Nanobody replacements at a surface of signal recognition particle 19 kDa protein

The binder covers a helical face and neighbouring loops of the signal recognition particle 19 kDa protein from a Thermoplasmata archaeon. This surface mixes hydrophobic side chains, arginines and exposed loop backbone. All structures and binding effects here are model predictions, and experiments might show otherwise.

Target sequence: MVGARDGYFILYPQYFDSRISRGEGRRVPREMAVKRPNAIDVFHAAQTAGFDPELDPDSHHPAFWFHKAGRVLISIDNVDGTKAGLIRVIARYMKK

Starting nanobody sequence: QVQLQESGGGLVQAGGSLRLSCAASGSTLTDYIVGWYRQAPGKQRELVAVIYEGLTFYADSVKGRFTISRDNAKNTVYLQMDSLRPEDTAVYYCNALHITDPDADYWGQGTQVTVSS

Here is the predicted structure of the unmutated complex.
Amino acid sequence: MVGARDGYFILYPQYFDSRISRGEGRRVPREMAVKRPNAIDVFHAAQTAGFDPELDPDSHHPAFWFHKAGRVLISIDNVDGTKAGLIRVIARYMKK
Amino acid sequence: QVQLQESGGGLVQAGGSLRLSCAASGSTLTDYIVGWYRQAPGKQRELVAVIYEGLTFYADSVKGRFTISRDNAKNTVYLQMDSLRPEDTAVYYCNALHITDPDADYWGQGTQVTVSS
């Protein structure tokens, strides 16, 4: 899978951003989204939920000149189910 | 309002099995993230397993030994615990967190699991 590390679900802050459309990258309904999320916010939400996340700074990102968003990795080995389900659970913890 | 009641705890020898139940009343668990947590004396509460729709998650310490499941008809979430070890000894708590309602976060009173060597 291009853009993904083998064995991980990759979570970008844009998935949770209430300021953008679904076409621009949001992956949850606006009522489940938050304003101006960053990778640290996603990481903390995943930690609070207990998922043992890994923070991956954007230094490895192919669009390096204007993307400093970072991303969060969650091992596929620990999660059975869909990425969409995982995203909705993380979104809930971002609102705590 | 949701009330959660855990049951199924007890004393068991190492290598044995128990099934915990988290029965809900007051509302269905359909739109809830349900988790099993445990707390041993002097330790912080830790996540054991989570279920939300078809999604399940397990802590590394229990993966392969514990199974979380849901019975919507009985409005109950289960934790099947196999190959139990003394380090699994703790009070086990059920948590139900509504997927969208920020105020809907409910805990059971806990059930003791004691694993003897």

Residues are numbered sequentially along each chain, without an antibody numbering scheme. Each step makes replacements in the binder and is compared with the baseline, the best design up to that point.

The first step is T56F/H98E. Thr56 in CDR2 hydrogen-bonds backbone to backbone with target Asp80, and the backbone of His98 in CDR3 bonds to target Arg92. The variant is predicted to bind more loosely than the baseline. Both bonds survive and Phe56 packs on Asp80, but framework Lys63 loses its hydrogen bond to target Asn78. These small shifts do not clearly explain the decline.

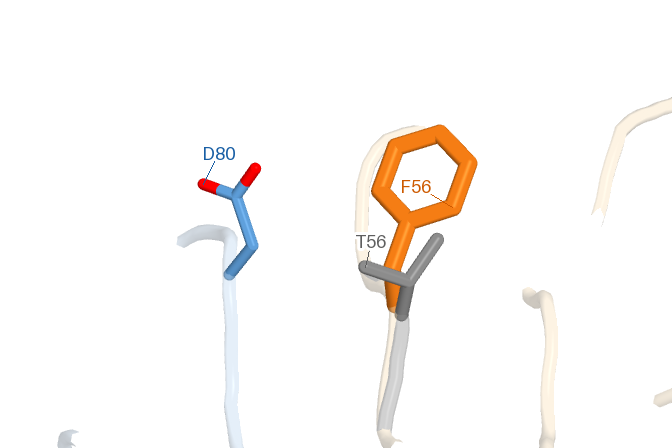
T56F beside target Asp80, with the old side chain gray, the new one orange and target residues blue. Here and below, any dashes link polar atoms that lie close in one sampled model; only those that persist from model to model count as bonds in the text.

In I33T/G54S, Ile33 of CDR1 starts against target Val89 and Arg92, while Gly54 of CDR2 grazes target Asp80 and Gly81. Applied to the baseline, the pair strongly disfavors predicted binding. No reliable pose emerges. A smaller, polar threonine may cover Val89 poorly, though this step cannot separate the replacements.

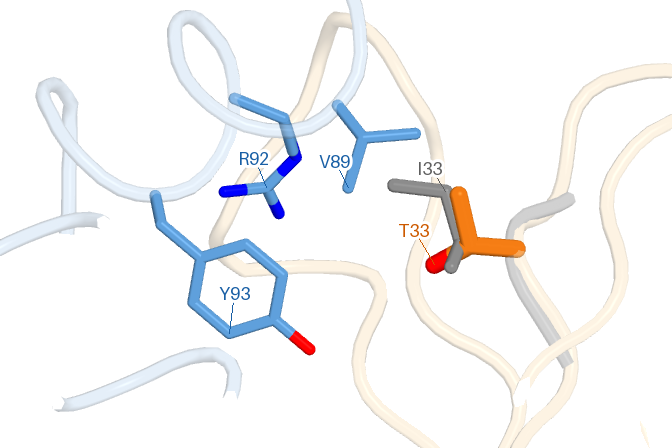
I33T overlaid on the baseline pose, with target Val89, Arg92 and Tyr93.

G54S/F57G repeats the serine and removes a CDR2 ring lying on target Gly50, Phe51 and Asn78. What follows is a predicted enhancement of binding, and this design becomes the baseline. Ser54 and Gly57 make only marginal contact, but binder Val50 now reaches target Phe51 and binder Leu55 reaches target Val89. This repacking may outweigh the loss of the Asp60 hydrogen bond to target Asn78 and the Asp105 salt bridge to target Lys96. The tolerance of Ser54 also points to Thr33 as the earlier problem.

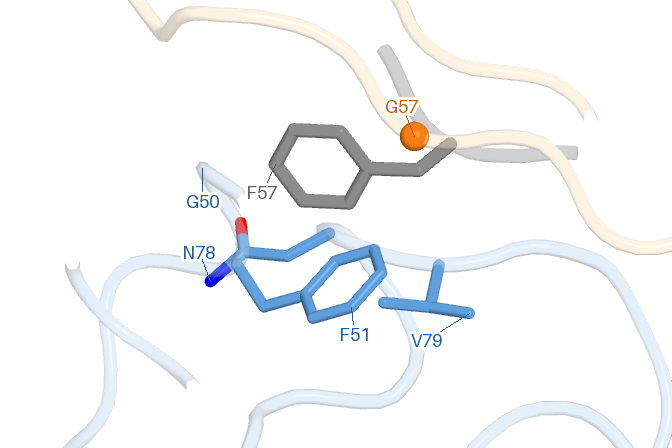
F57G with target Gly50, Phe51, Asn78 and Val79.

Y52M/I99F alters Tyr52 in CDR2, which hydrogen-bonds to target Arg88 and rests on Val89, and Ile99 in CDR3, which lies against target Met32 and Arg88. The modelled hold on the target is much looser. The binder cannot be placed with confidence. Methionine lacks the tyrosine ring and hydroxyl, and phenylalanine may crowd its site.

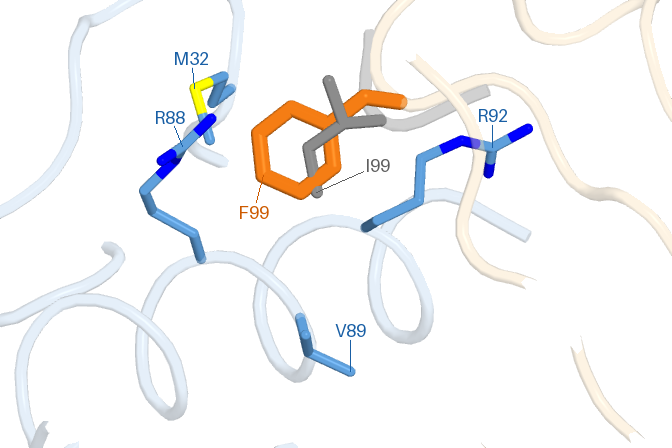
I99F with target Met32, Arg88, Val89 and Arg92.

I33T/P102S changes Ile33, now touching target Tyr93 as well as Val89 and Arg92, and Pro102 in CDR3, which skims Arg92. With these in the sequence, affinity is expected to be far lower. The pose is again uncertain. Thr33 is common to both such variants, suggesting a need for hydrophobic coverage there, although losing proline could also loosen CDR3.

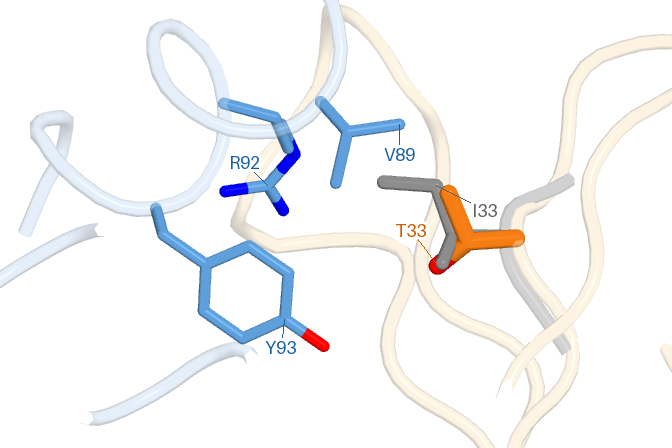
I33T superposed on the baseline pose, beside target Val89, Arg92 and Tyr93.

I33Y/T56R enlarges the same CDR1 residue and puts a positive charge where Thr56 pairs with the backbone of target Asp80. Binding is predicted to be much looser than in the baseline. No dependable complex forms in the model. Tyrosine may be too large to sit against the target helix, but a contribution from Arg56 remains possible.

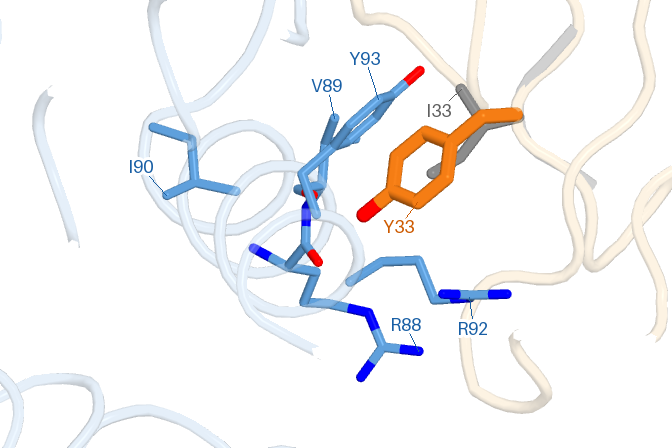
I33Y overlaid on the baseline pose, with target Arg88, Val89, Arg92 and Tyr93.

I33V/S54G/L55F shortens Ile33, restores the peripheral glycine, and replaces Leu55 of CDR2, which packs on target Val79, Gly81, Leu86 and Val89. The combination disfavors computed binding. Phe55 extends to target Phe51 and Gly85, while Val33 no longer reaches Tyr93. The cost may lie in the shorter valine or the loss of serine, since the ring itself appears to fit.

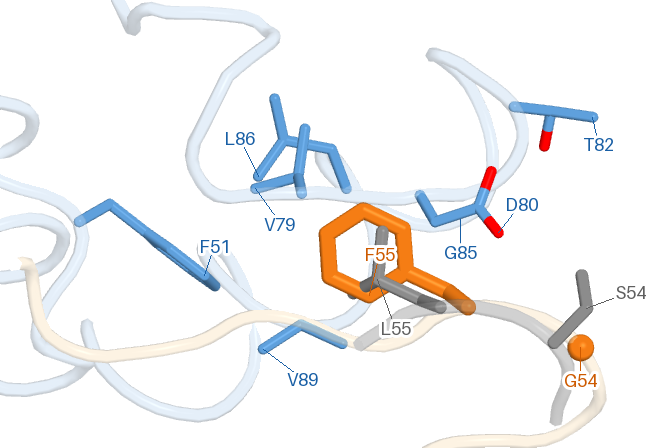
L55F/S54G with target Phe51, Val79, Asp80, Leu86 and Val89.

L55W/L97W introduces tryptophans at Leu55, on that hydrophobic patch, and at Leu97 in CDR3, which rests on target Arg92 and Tyr93. The predicted result is a severe impairment of binding. No trustworthy pose is found, possibly because one or both indole rings exceed the available space.

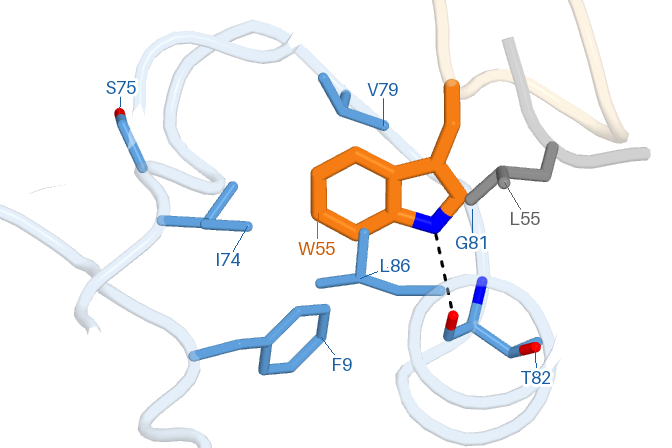
L55W with target Val79, Gly81, Thr82 and Leu86.

Y52I/G57H/T100W changes Tyr52 beside target Arg88 and Val89, Gly57 near target Phe51 and Asn78, and Thr100 of CDR3 on target Met32. The binder's computed hold is far weaker. Its placement is unresolved. Loss of Tyr52 is again a candidate cause, as is the added bulk at the other positions.

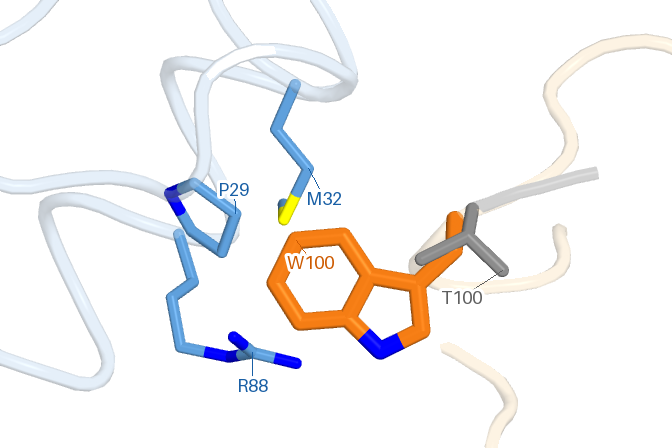
T100W superposed on the baseline pose, with target Pro29, Met32 and Arg88.

G57N/L97M gives Gly57 a polar side chain near target Phe51 and substitutes a flexible one for Leu97 on target Arg92 and Tyr93. Predicted affinity is about unchanged, and the baseline stays. Asn57 hydrogen-bonds to the backbone of target Gly50 and touches Phe51, and Met97 keeps the leucine's partners. Binder Val50 and Leu55 lose target Phe51 and Val89, respectively, so gains and losses may cancel.

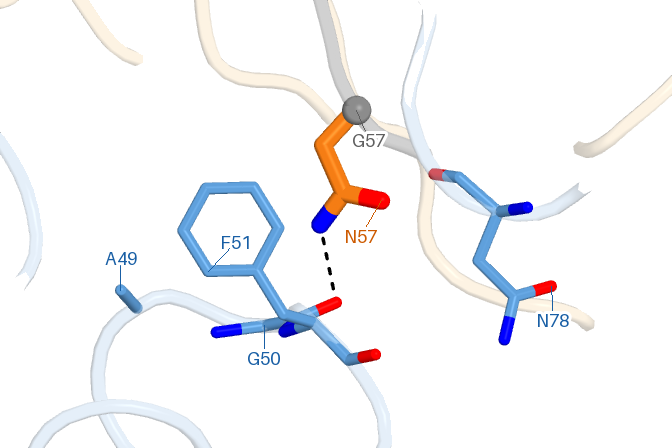
G57N with target Ala49, Gly50, Phe51 and Asn78.

L55D/P102L places a carboxylate where Leu55 meets target Val79 and Leu86, and replaces the proline bordering target Arg92. The variant is modelled as a much looser binder. It has no convincing pose. Burying a charge against hydrophobic residues is usually costly, which makes Asp55 the likelier cause.

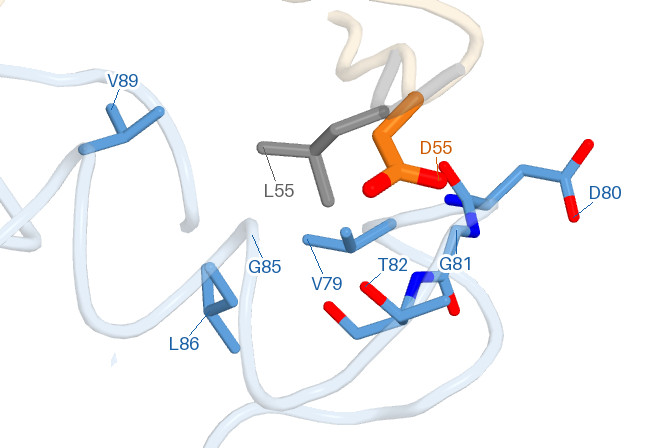
L55D overlaid on the baseline pose, with target Val79, Asp80, Leu86 and Val89.

V50F/L55F/G57F changes three CDR2 residues: Val50 on target Phe51, Leu55 on the adjoining hydrophobic patch, and Gly57 at its edge. Together they strongly favor predicted binding and form the new baseline. Phe50 spans target Phe51 and Val89. Phe55 covers target Phe51, Val79, Gly81, Gly85 and Leu86, and Phe57 covers target Gly50, Phe51, Asn78 and Val79. Binder Tyr58 also gains backbone hydrogen bonds to Asn78. The rings probably work as a cluster around Phe51, which could explain why Phe57 was dispensable earlier and Phe55 brought no net gain in another combination.

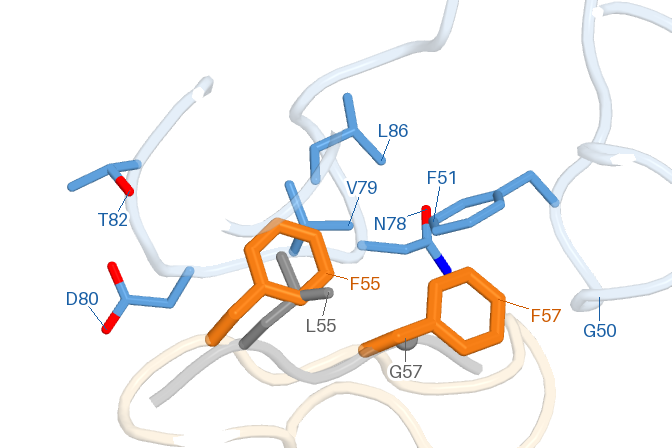
L55F/G57F with target Gly50, Phe51, Asn78, Val79 and Leu86.

T56D/L97F/I99V alters Thr56, paired with target Asp80, Leu97 on target Arg92 and Tyr93, and Ile99 on target Met32. A large impairment of binding is predicted. The model gives no settled pose. Repulsion between the aspartates, crowding by Phe97 and reduced coverage by Val99 are all plausible.

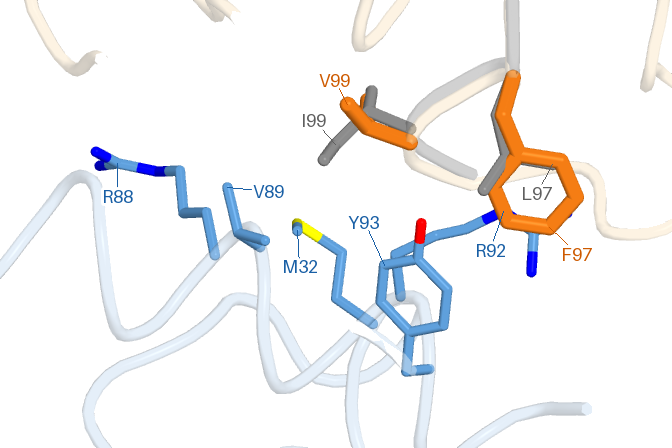
L97F/I99V superposed on the baseline pose, with target Met32, Arg88, Arg92 and Tyr93.

I33V/F57N/Y58K changes Ile33 on target Val89 and Arg92, Phe57 in the aromatic cluster, and Tyr58, whose backbone bonds to target Asn78. The expected hold on the target is looser. Val33 only brushes Val89. Asn57 bonds to the target Gly50 backbone but no longer packs on Asn78, and Lys58 retains only the backbone-to-backbone bond. Thinner hydrophobic packing is a likely reason.

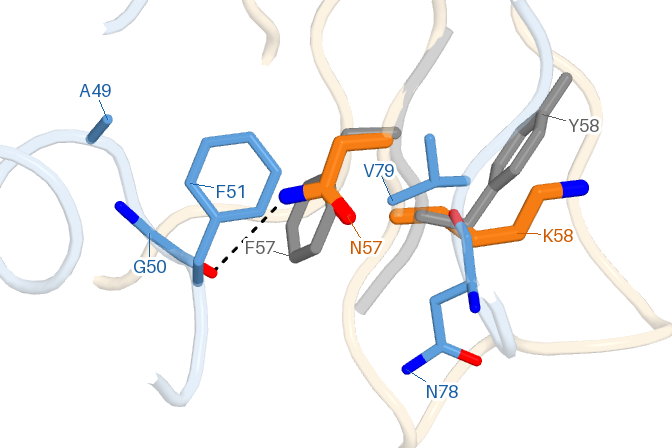
F57N/Y58K with target Gly50, Phe51, Asn78 and Val79.

Y52L/F55N removes the ring of Tyr52 from target Arg88 and Val89 and that of Phe55 from the patch around target Leu86. With both replacements, computed affinity is far lower. No credible pose remains. This agrees with the earlier variants that lacked Tyr52 or put a polar group at position 55, without isolating either effect.

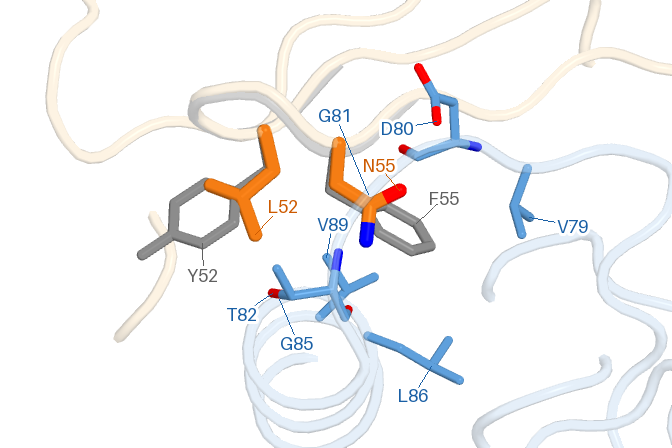
F55N/Y52L overlaid on the baseline pose, with target Val79, Gly81, Leu86 and Val89.

Y58K/T100L replaces Tyr58, held to target Asn78 through its backbone, and Thr100, which touches target Met32. The variant is predicted to bind more tightly and becomes the baseline. Lys58 preserves the backbone bonds, while Leu100 packs on target Glu31 as well as Met32. The longer hydrophobic side chain plausibly supplies the gain, although it is not tested alone.

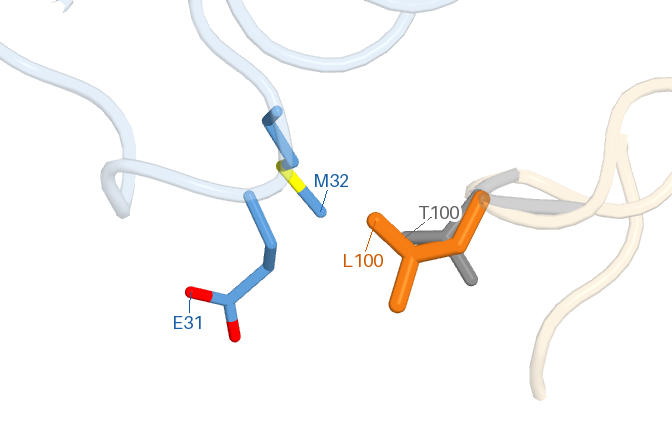
T100L with target Glu31 and Met32.

S54R/I99L/P102M changes Ser54, at the margin of target Asp80 and Gly81, Ile99 on target Met32, and Pro102 near target Arg92. The set is essentially binding-neutral in the model and is not retained. Arg54 remains peripheral, Leu99 adds contact with target Arg88, and Met102 lies along target Arg92 and Lys95. These contacts may be too exposed to add much, and proline is evidently not essential.

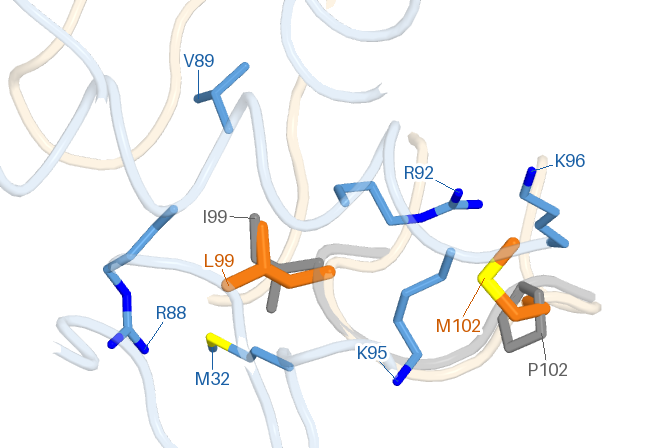
I99L/P102M with target Met32, Arg88, Arg92 and Lys95.

F50V/L100Y shrinks Phe50, which bridges target Phe51 and Val89, and enlarges Leu100 on target Glu31 and Met32. Predicted binding is greatly impaired. Val50 makes no stable contact, and Tyr100 keeps only Met32. Binder Phe55 and Phe57 also lose target Gly81 and Val79, respectively, suggesting that Phe50 helps organize the cluster.

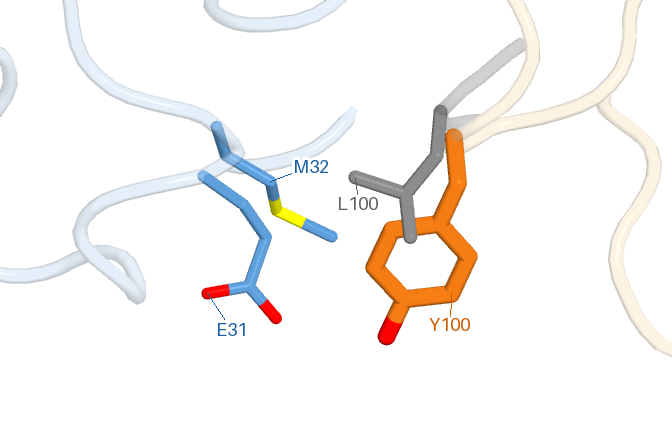
L100Y with target Glu31 and Met32.

I33Y/F50Y puts tyrosines at Ile33, on target Val89 and Arg92, and at Phe50, on target Phe51 and Val89. The modelled hold is far looser. The binder again lacks a well-defined pose. Tyr33 may crowd the helix, and the Tyr50 hydroxyl may be buried without a partner.

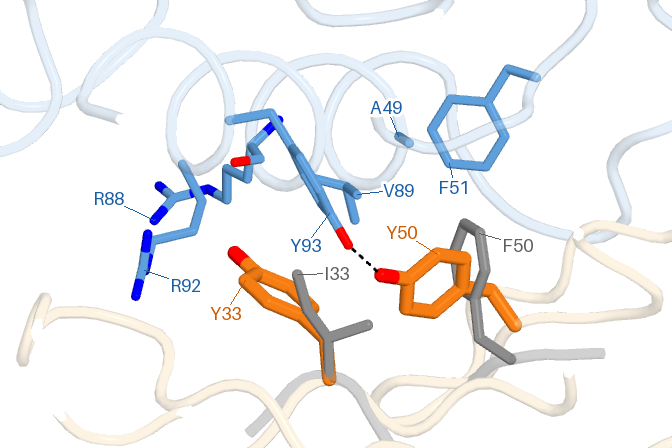
I33Y/F50Y with target Phe51, Val89, Arg92 and Tyr93.

The best design is the baseline reached with Y58K/T100L. It differs from the start by V50F/G54S/L55F/Y58K/T100L, with Phe57 removed and later restored. Its interface is confidently modelled, and it is predicted to bind far better than the starting nanobody.

Final sequence: QVQLQESGGGLVQAGGSLRLSCAASGSTLTDYIVGWYRQAPGKQRELVAFIYESFTFKADSVKGRFTISRDNAKNTVYLQMDSLRPEDTAVYYCNALHILDPDADYWGQGTQVTVSS

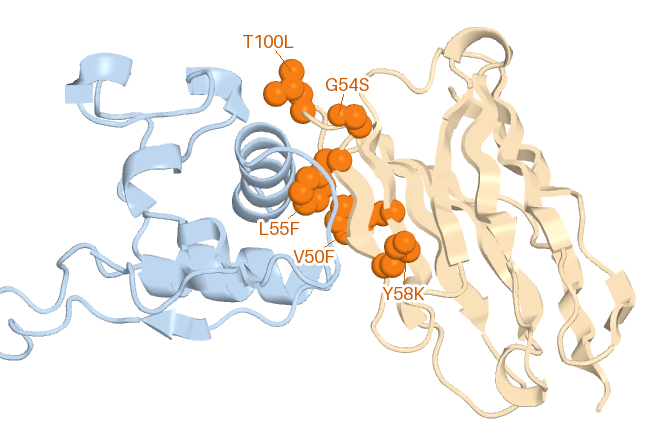
The final complex, with the target pale blue, the binder pale orange and side chains that differ from the start as orange spheres.

For this target, the predictions favor phenylalanines together at binder positions 50, 55 and 57, covering target Phe51 and the hydrophobic surface of Val79, Leu86 and Val89. They favor keeping Ile33 and Tyr52 against the helix bearing target Arg88, Val89 and Arg92, since every variant that changes either fares worse. Binder positions 56 and 58 pair through their backbones with target Asp80 and Asn78, with threonine preferred at 56 and lysine accepted at 58. In CDR3, medium-sized nonaromatic hydrophobic residues suit position 97, on target Arg92 and Tyr93, and positions 99 and 100, on target Met32, while the His98 backbone bonds to Arg92. Positions 54 and 102 appear more permissive.

The predictions argue against polar residues or tryptophan at 55, valine or tyrosine at 50 within the cluster, and aromatic rings at 97, 99 or 100. Because every step combines replacements, these preferences are inferences from recurring patterns.